# Side-chain chemistry at a nanobody interface with a cupin domain

A surface rich in proline and glycine offers a binder few large side chains to grip. The site on this cupin domain-containing protein posed that problem, mixing small nonpolar patches with exposed backbone and scattered charges. Every structure and every judgement of binding below came from computation, with no experimental measurement.

Target sequence: MHITRLADAKPFDPPGHRGVGPVRLQGGETAPTEGITVALSHYLPGGQAEMAPQPAETVYVVVAGELVVISEGTEETLRLYDSAHFTAGTLRQVTNRTQLPASILVIRPTGG

Starting nanobody (VHH): EVQLVESGGGLVQAGGSLRLSCVASGIKIRYSYLAWYRQPPGNERDWVATIFHTTTLYADSVKGRFTVSRDNAKNTLYLQMNSLEPEDTATYYCWDELDSIWGQGTLVTVSS

Folding the sequences together gives this model.
Amino acid sequence: MHITRLADAKPFDPPGHRGVGPVRLQGGETAPTEGITVALSHYLPGGQAEMAPQPAETVYVVVAGELVVISEGTEETLRLYDSAHFTAGTLRQVTNRTQLPASILVIRPTGG
Amino acid sequence: EVQLVESGGGLVQAGGSLRLSCVASGIKIRYSYLAWYRQPPGNERDWVATIFHTTTLYADSVKGRFTVSRDNAKNTLYLQMNSLEPEDTATYYCWDELDSIWGQGTLVTVSS
Repeated sequence: MHITRLADAKPFDPPGHRGVGPVRLQGGETAPTEGITVALSHYLPGGQAEMAPQPAETVYVVVAGELVVISEGTEETLRLYDSAHFTAGTLRQVTNRTQLPASILVIRPTGG
Repeated sequence: EVQLVESGGGLVQAGGSLRLSCVASGIKIRYSYLAWYRQPPGNERDWVATIFHTTTLYADSVKGRFTVSRDNAKNTLYLQMNSLEPEDTATYYCWDELDSIWGQGTLVTVSS
């Protein structure tokens, strides 16, 4: 069992994001995993991830607030515990259109 | 210490070819999703190509001309660039999303 305490989770700065503060919960050098990675992404009001392809199969789970996801010509508002699945290469945009912070878990495989 | 180091940039005439390399140390690239980005002069970084396991994804502007690959034994990511155009002029960066690391970049100049 490996525990990552949130206070120790490493922040990172992915390209194509503004007003978004993600931290790595599991995966990468400090918390190596065999097949699963987990990040926690916080979106400020007006925060956005631009329309971009997912590098791998991806699942989002909303854990606070709400976020608008645009993908494949469809726009959906995801609220607490709503989830979305994307195949590798699927384009998506994410926007926090509210006046409150919002947060998602981002779940992806490793290459191993 | 985790590092990504690009090489192989240079001056080339339109229609020519270059092969870029990105050598990683302190991590195993086998477990990550790796990408090439480019920054044209005076512009933002644009996504070029992604490799994860056996899956490759390309921006429309480079599809059919560029090929991303990796050699896990050499811990090296490659970008083969064919049929180069002046619009391909940029600084090319490798990116490891899982470990949130950029390389320092290598300049490609395509003359008309």

Numbering runs sequentially along each chain, without an antibody scheme. Target residues are always labelled as such, and all others belong to the nanobody. Each variant was made from, and compared with, the best design so far.

## The flanking leucines and CDR1

L57T in CDR2, together with L98T in CDR3, was predicted to weaken binding greatly. L57 had rested against target G89, and L98 against target R24 and T37. Shorter, more polar threonines may have covered these surfaces poorly, but no reliable complex emerged to show it.

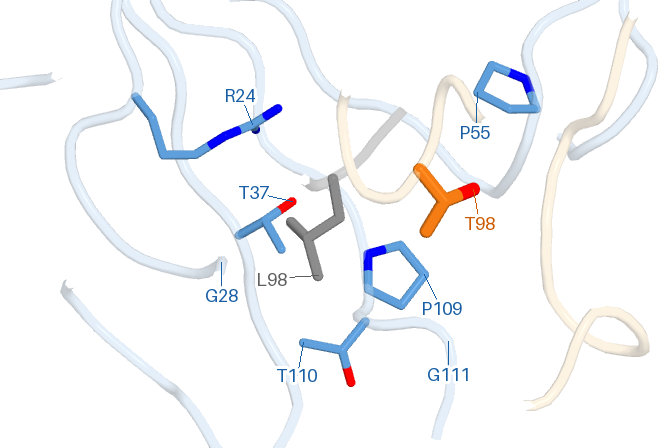
L98T near target R24 and T37, with the old side chain gray, the new one orange and target residues blue. These views use one predicted model apiece and draw its polar contacts as dashes; the text goes by what most predictions agree on, which may be fewer bonds.

With K28L and Y31R in CDR1, predicted affinity increased markedly, and both were carried forward. Position 28 made no lasting contact in either form. R31 retained the tyrosine's contacts with target G111 and G112, adding hydrogen bonds to target T110 and the backbone of target G27, plus packing against target P32. Arginine's long, hydrogen-bonding side chain plausibly suited this exposed backbone, although neither replacement was tested alone.

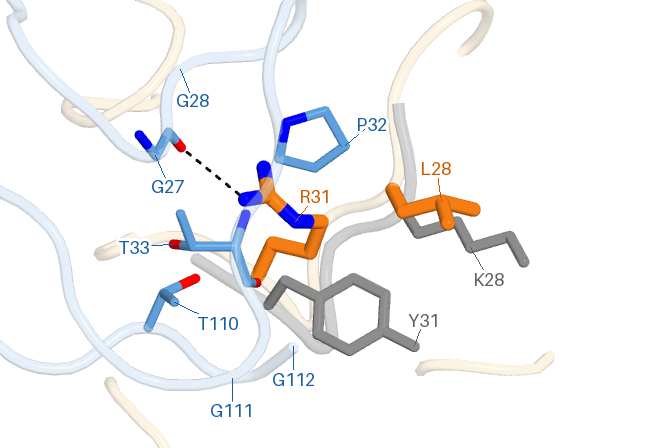
Y31R and K28L, with target G27, P32, T110 and G111.

The CDR1 pair R31Q and Y33L was predicted to be very damaging. Q31 kept only the backbone hydrogen bond with target G111. L33 still touched target P55 but lost the tyrosine's packing against target A56 and R108 and its hydrogen bond to the backbone of target P109. Both new side chains may have lacked reach.

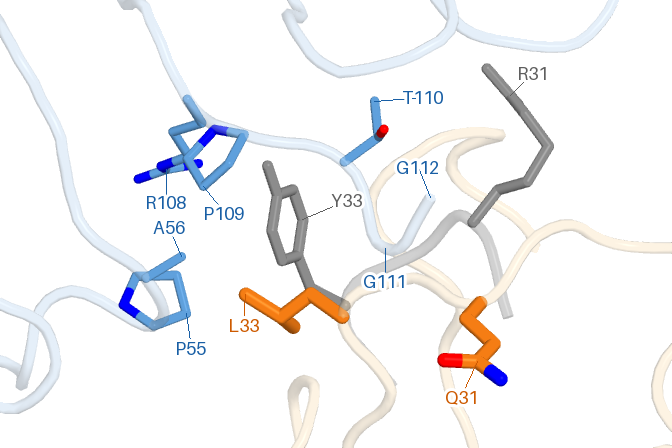
R31Q and Y33L beside target P55, R108, P109 and G111.

Predicted affinity decreased with L57Q in CDR2 and E97Q in CDR3. Q57 stayed against target G89 and exchanged packing on target P55 for a hydrogen bond to the backbone of target Q54. Neutral Q97 lost the salt bridge to target R108, a cost that the new bond apparently did not repay.

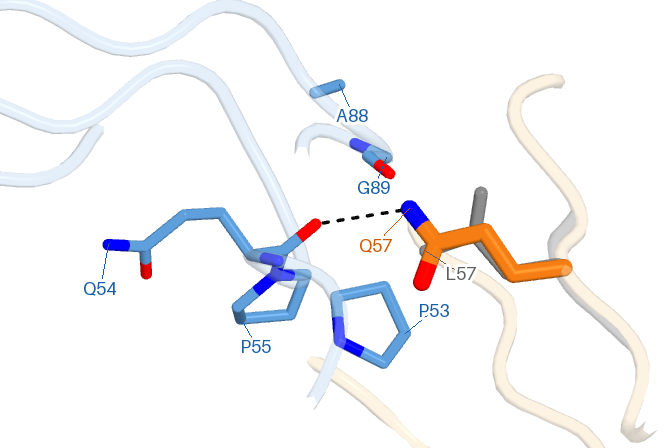
L57Q near target Q54, P55 and G89.

R30T and R31L, both in CDR1, were predicted to impair binding severely. R30 had only grazed the target's C-terminal tail, whereas R31 had linked that tail to target G27 and P32. Leucine cannot reproduce arginine's side-chain hydrogen bonds, a possible explanation, though the variant could not be placed with confidence.

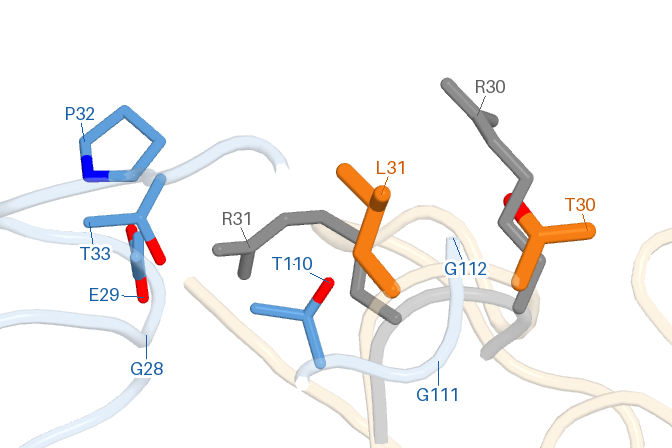
R31L and R30T, with target P32, T110, G111 and G112.

## Target R108 and the C-terminal tail

Y33R in CDR1 and F52Y in CDR2 were predicted to improve binding, giving a new best design so far. Y52 preserved most of the phenylalanine's packing and gained a hydrogen bond to the backbone of target E57, presumably through its hydroxyl. R33 kept the bond to target P109, despite lying near the like charge of target R108. CDR1 also rearranged its contacts: R30 formed a salt bridge with target E34, while R31 released target G27, P32 and T110. The gain could not be assigned to either replacement alone.

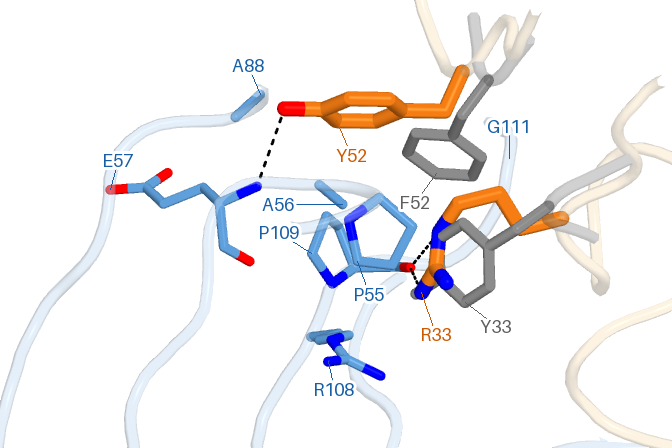
F52Y and Y33R among target A56, E57, R108 and P109.

Combining R30E in CDR1 with S100I in CDR3 was predicted to be harmful. E30 held its backbone bonds to the tail but lost the salt bridge to target E34, as did neighbouring R31. I100 still lay against target F12, without serine's hydrogen bond to the backbone of target D13. Both polar losses probably mattered.

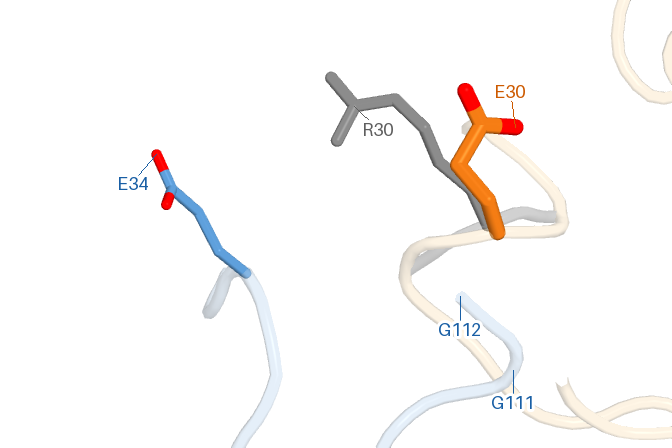
R30E with target E34, G111 and G112.

Predicted affinity decreased sharply after the CDR1 replacements G26H and R31V. Position 26 remained at the fringe of target E29. Valine could not maintain the salt bridge from position 31 to target E34, and R30 lost its bridge too, suggesting that the two arginines were positioned together.

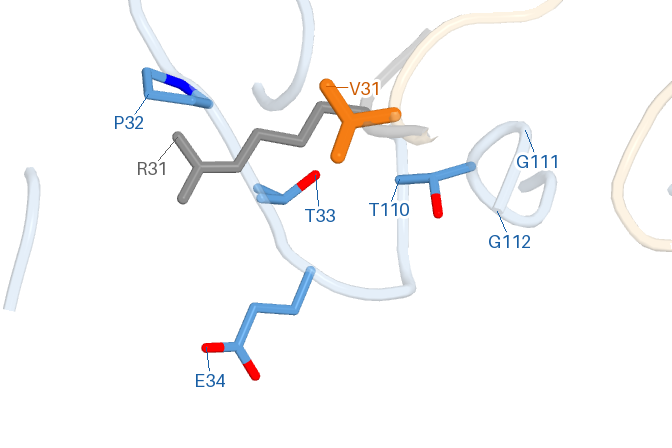
R31V near target T33, E34 and T110.

I29E in CDR1 with Y52S in CDR2 was predicted to weaken binding substantially. Position 29 gave up only a glancing contact with target G111. S52 hydrogen-bonded to the backbone of that glycine but lost the tyrosine's contacts with target A56, E57, A88 and P109. Serine seemed too small for this space, and a new salt bridge from R31 to target E29 did not compensate.

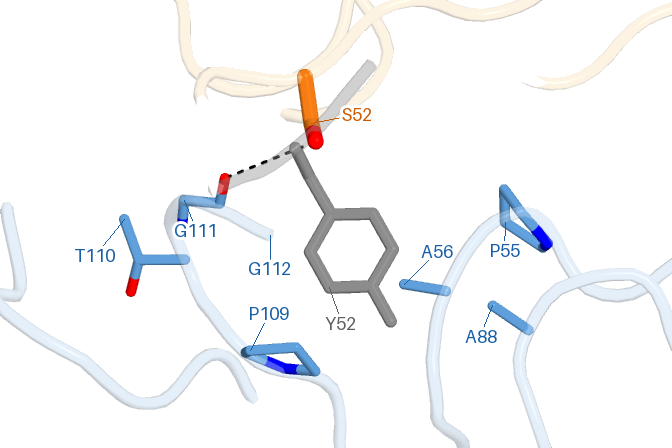
Y52S among target A56, A88, P109 and G111.

S32N and the reversion R33Y, both in CDR1, were predicted to be highly damaging. Y33 added packing against target P55 and T110, but positions 32 and 30 lost their backbone hydrogen bonds with target G111, and R30 left target E34. The loop's alignment along the tail may have mattered more than extra packing.

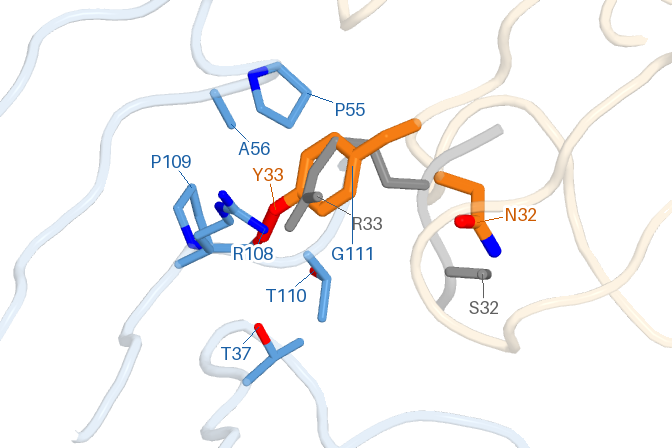
R33Y and S32N beside target P55, R108, T110 and G111.

## CDR3 and the CDR2 face

S32Q in CDR1 and E97L in CDR3 brought a large decrease in predicted affinity. S32 had paired with the backbone of target G111, and E97 with the charge of target R108. Leucine cannot form that salt bridge, but the modelled complex was too uncertain to reveal the new contacts.

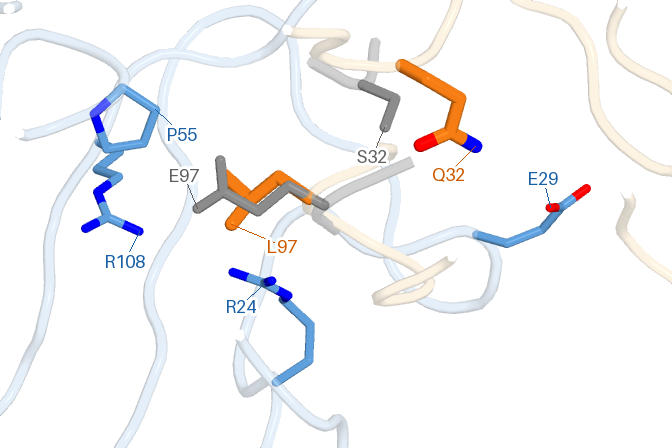
E97L and S32Q, with target R24, P55 and R108.

L57M in CDR2 and L98F in CDR3 were predicted to impair binding greatly. L57 had fitted against target P55, A88 and G89, and L98 against target G28 and T37. No dependable arrangement was found. Since both replacements were nonpolar, shape probably mattered at one or both positions.

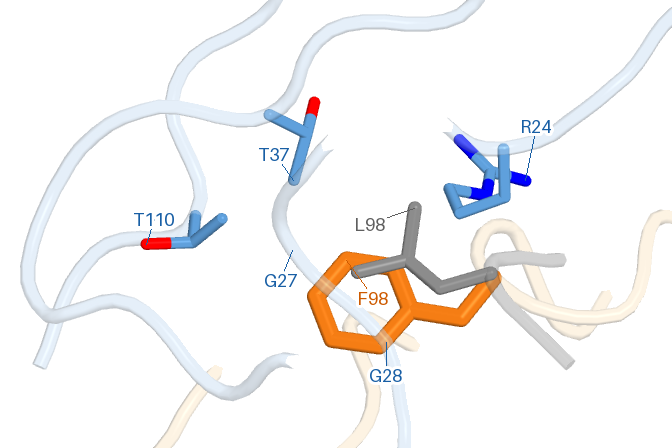
L98F near target R24, G28 and T37.

T50S in CDR2 with S100D in CDR3 was predicted to be advantageous, and both were retained. Position 50 lost a faint contact with target P55. D100, like serine, touched target F12 and hydrogen-bonded to the backbone of target D13. These nearly unchanged contacts did not explain the gain.

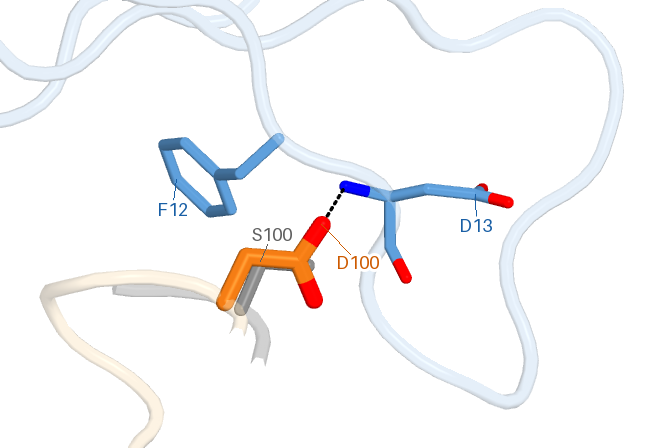
S100D beside target F12 and D13.

The double reversion R33Y and Y52F was predicted to weaken binding considerably. Y33 touched only target P55, and F52, lacking a hydroxyl, lost the bond to target E57. R31 returned to target G27 and P32 while R30 lost target E34, supporting the idea that positions 33 and 52 jointly influenced how CDR1 sat.

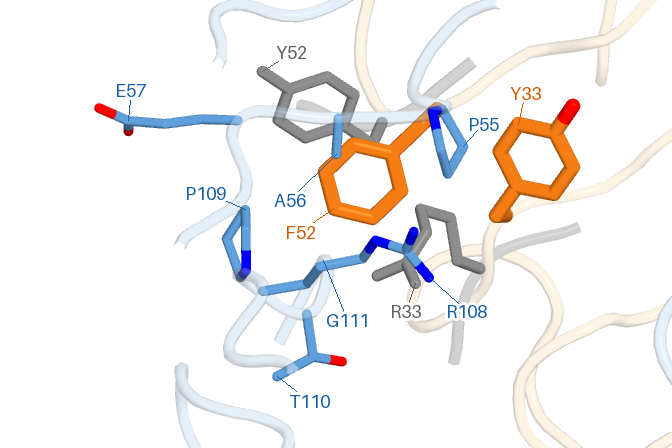
Y52F and R33Y among target P55, A56, E57 and P109.

For Y52P in CDR2 and D99E in CDR3, predicted affinity decreased. Of the tyrosine's partners, proline kept only target A56. E99 preserved the aspartate's contacts with target G28 and E29 but brought its charge close to that glutamate. Lost packing and repulsion could both have contributed.

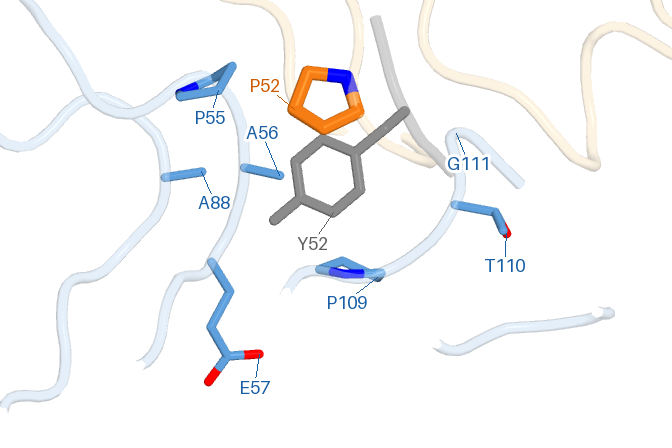
Y52P near target A56, E57, A88 and P109.

## The target's acidic loop and the centre of the site

The CDR1 replacements G26K and R31K were predicted to impair binding. K26 found no stable partner, and V2 and I27 lost their packing against target E29. K31 made a backbone hydrogen bond with target G111 but no salt bridge to target E34, so positive charge alone appeared insufficient there.

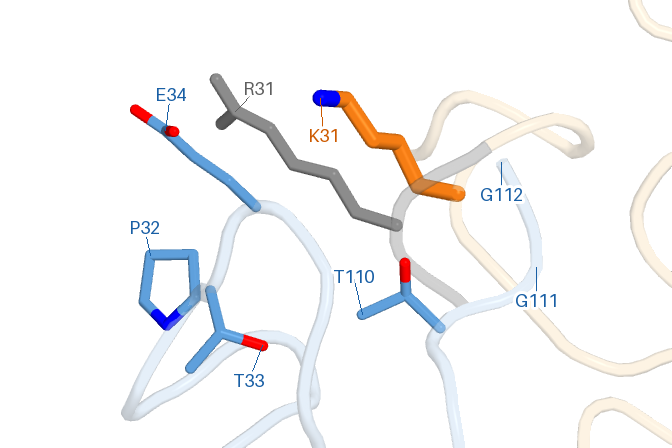
R31K with target E34 and G111.

I27L in CDR1 and D99S in CDR3 were predicted to be very harmful. Both original residues had pressed against target G28 and E29, with D99 also hydrogen-bonding to the latter's backbone. Neither successor held on, and R30 lost target E34, as though this whole edge had loosened.

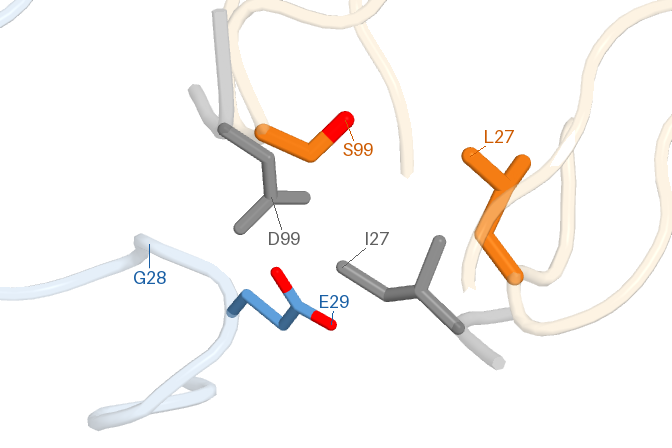
D99S and I27L beside target G28 and E29.

With I27H and R33Y in CDR1, predicted affinity decreased steeply. H27 lost the packing against target G28 and E29, Y33 met only target P55, and R30 again lost its salt bridge. New hydrogen bonds from Y52 to the backbone of target P109 and T110 apparently could not offset these losses.

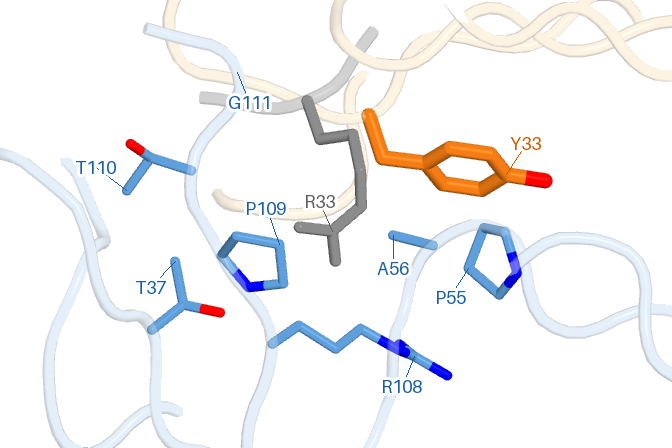
R33Y near target P55, A56, R108 and P109.

Y52S in CDR2 with E97R in CDR3 was predicted to be severely damaging. S52 merely brushed target P55 and G111, giving up the tyrosine's packing and hydrogen bond. R97 reached target P55 but replaced the salt bridge to target R108 with a probably repulsive pairing of positive charges.

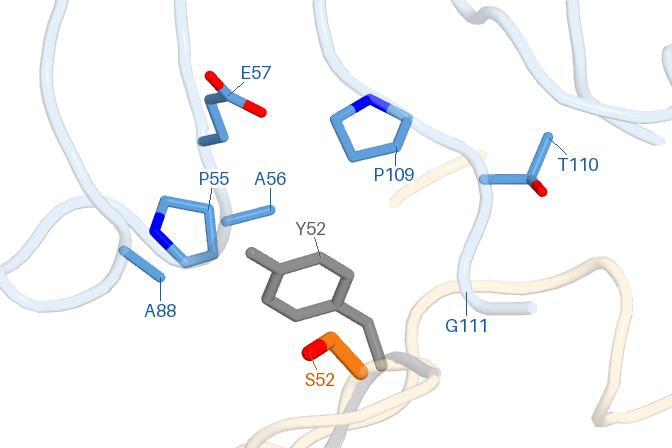
Y52S with target P55, A56, E57 and G111.

## The interface as a whole

The best design overall carried K28L, Y31R, Y33R, T50S, F52Y and S100D. It was predicted to bind far better than the starting nanobody, through a confidently modelled interface.

Final sequence: EVQLVESGGGLVQAGGSLRLSCVASGILIRRSRLAWYRQPPGNERDWVASIYHTTTLYADSVKGRFTVSRDNAKNTLYLQMNSLEPEDTATYYCWDELDDIWGQGTLVTVSS

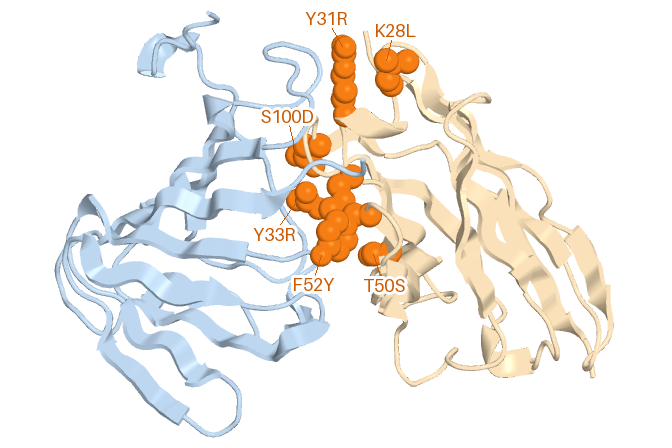
The whole final complex, with the target pale blue, the binder pale orange and side chains that differ from the start as orange spheres.

Because replacements came in pairs, preferences at single positions remain inferences. The predictions favored arginines at 30 and 31 facing target E34, with the backbone of R30 and S32 bonded to the target's tail. At the centre they favored R33 alongside Y52, which combined aromatic packing with a hydrogen bond, and acidic E97 opposite target R108. Aliphatic I27, L57 and L98 covered small surfaces, while short, polar D99 and D100 bonded to exposed backbone. Y37, W47, W95 and W102 lay against target prolines but were never varied.

The predictions disfavored variants that removed or reversed the salt-bridging charges, shrank residue 52, reshaped the aliphatic side chains or restored tyrosine at 33. Above all, they argued against gaining a local contact at the expense of CDR1's hold on the target's acidic loop and tail.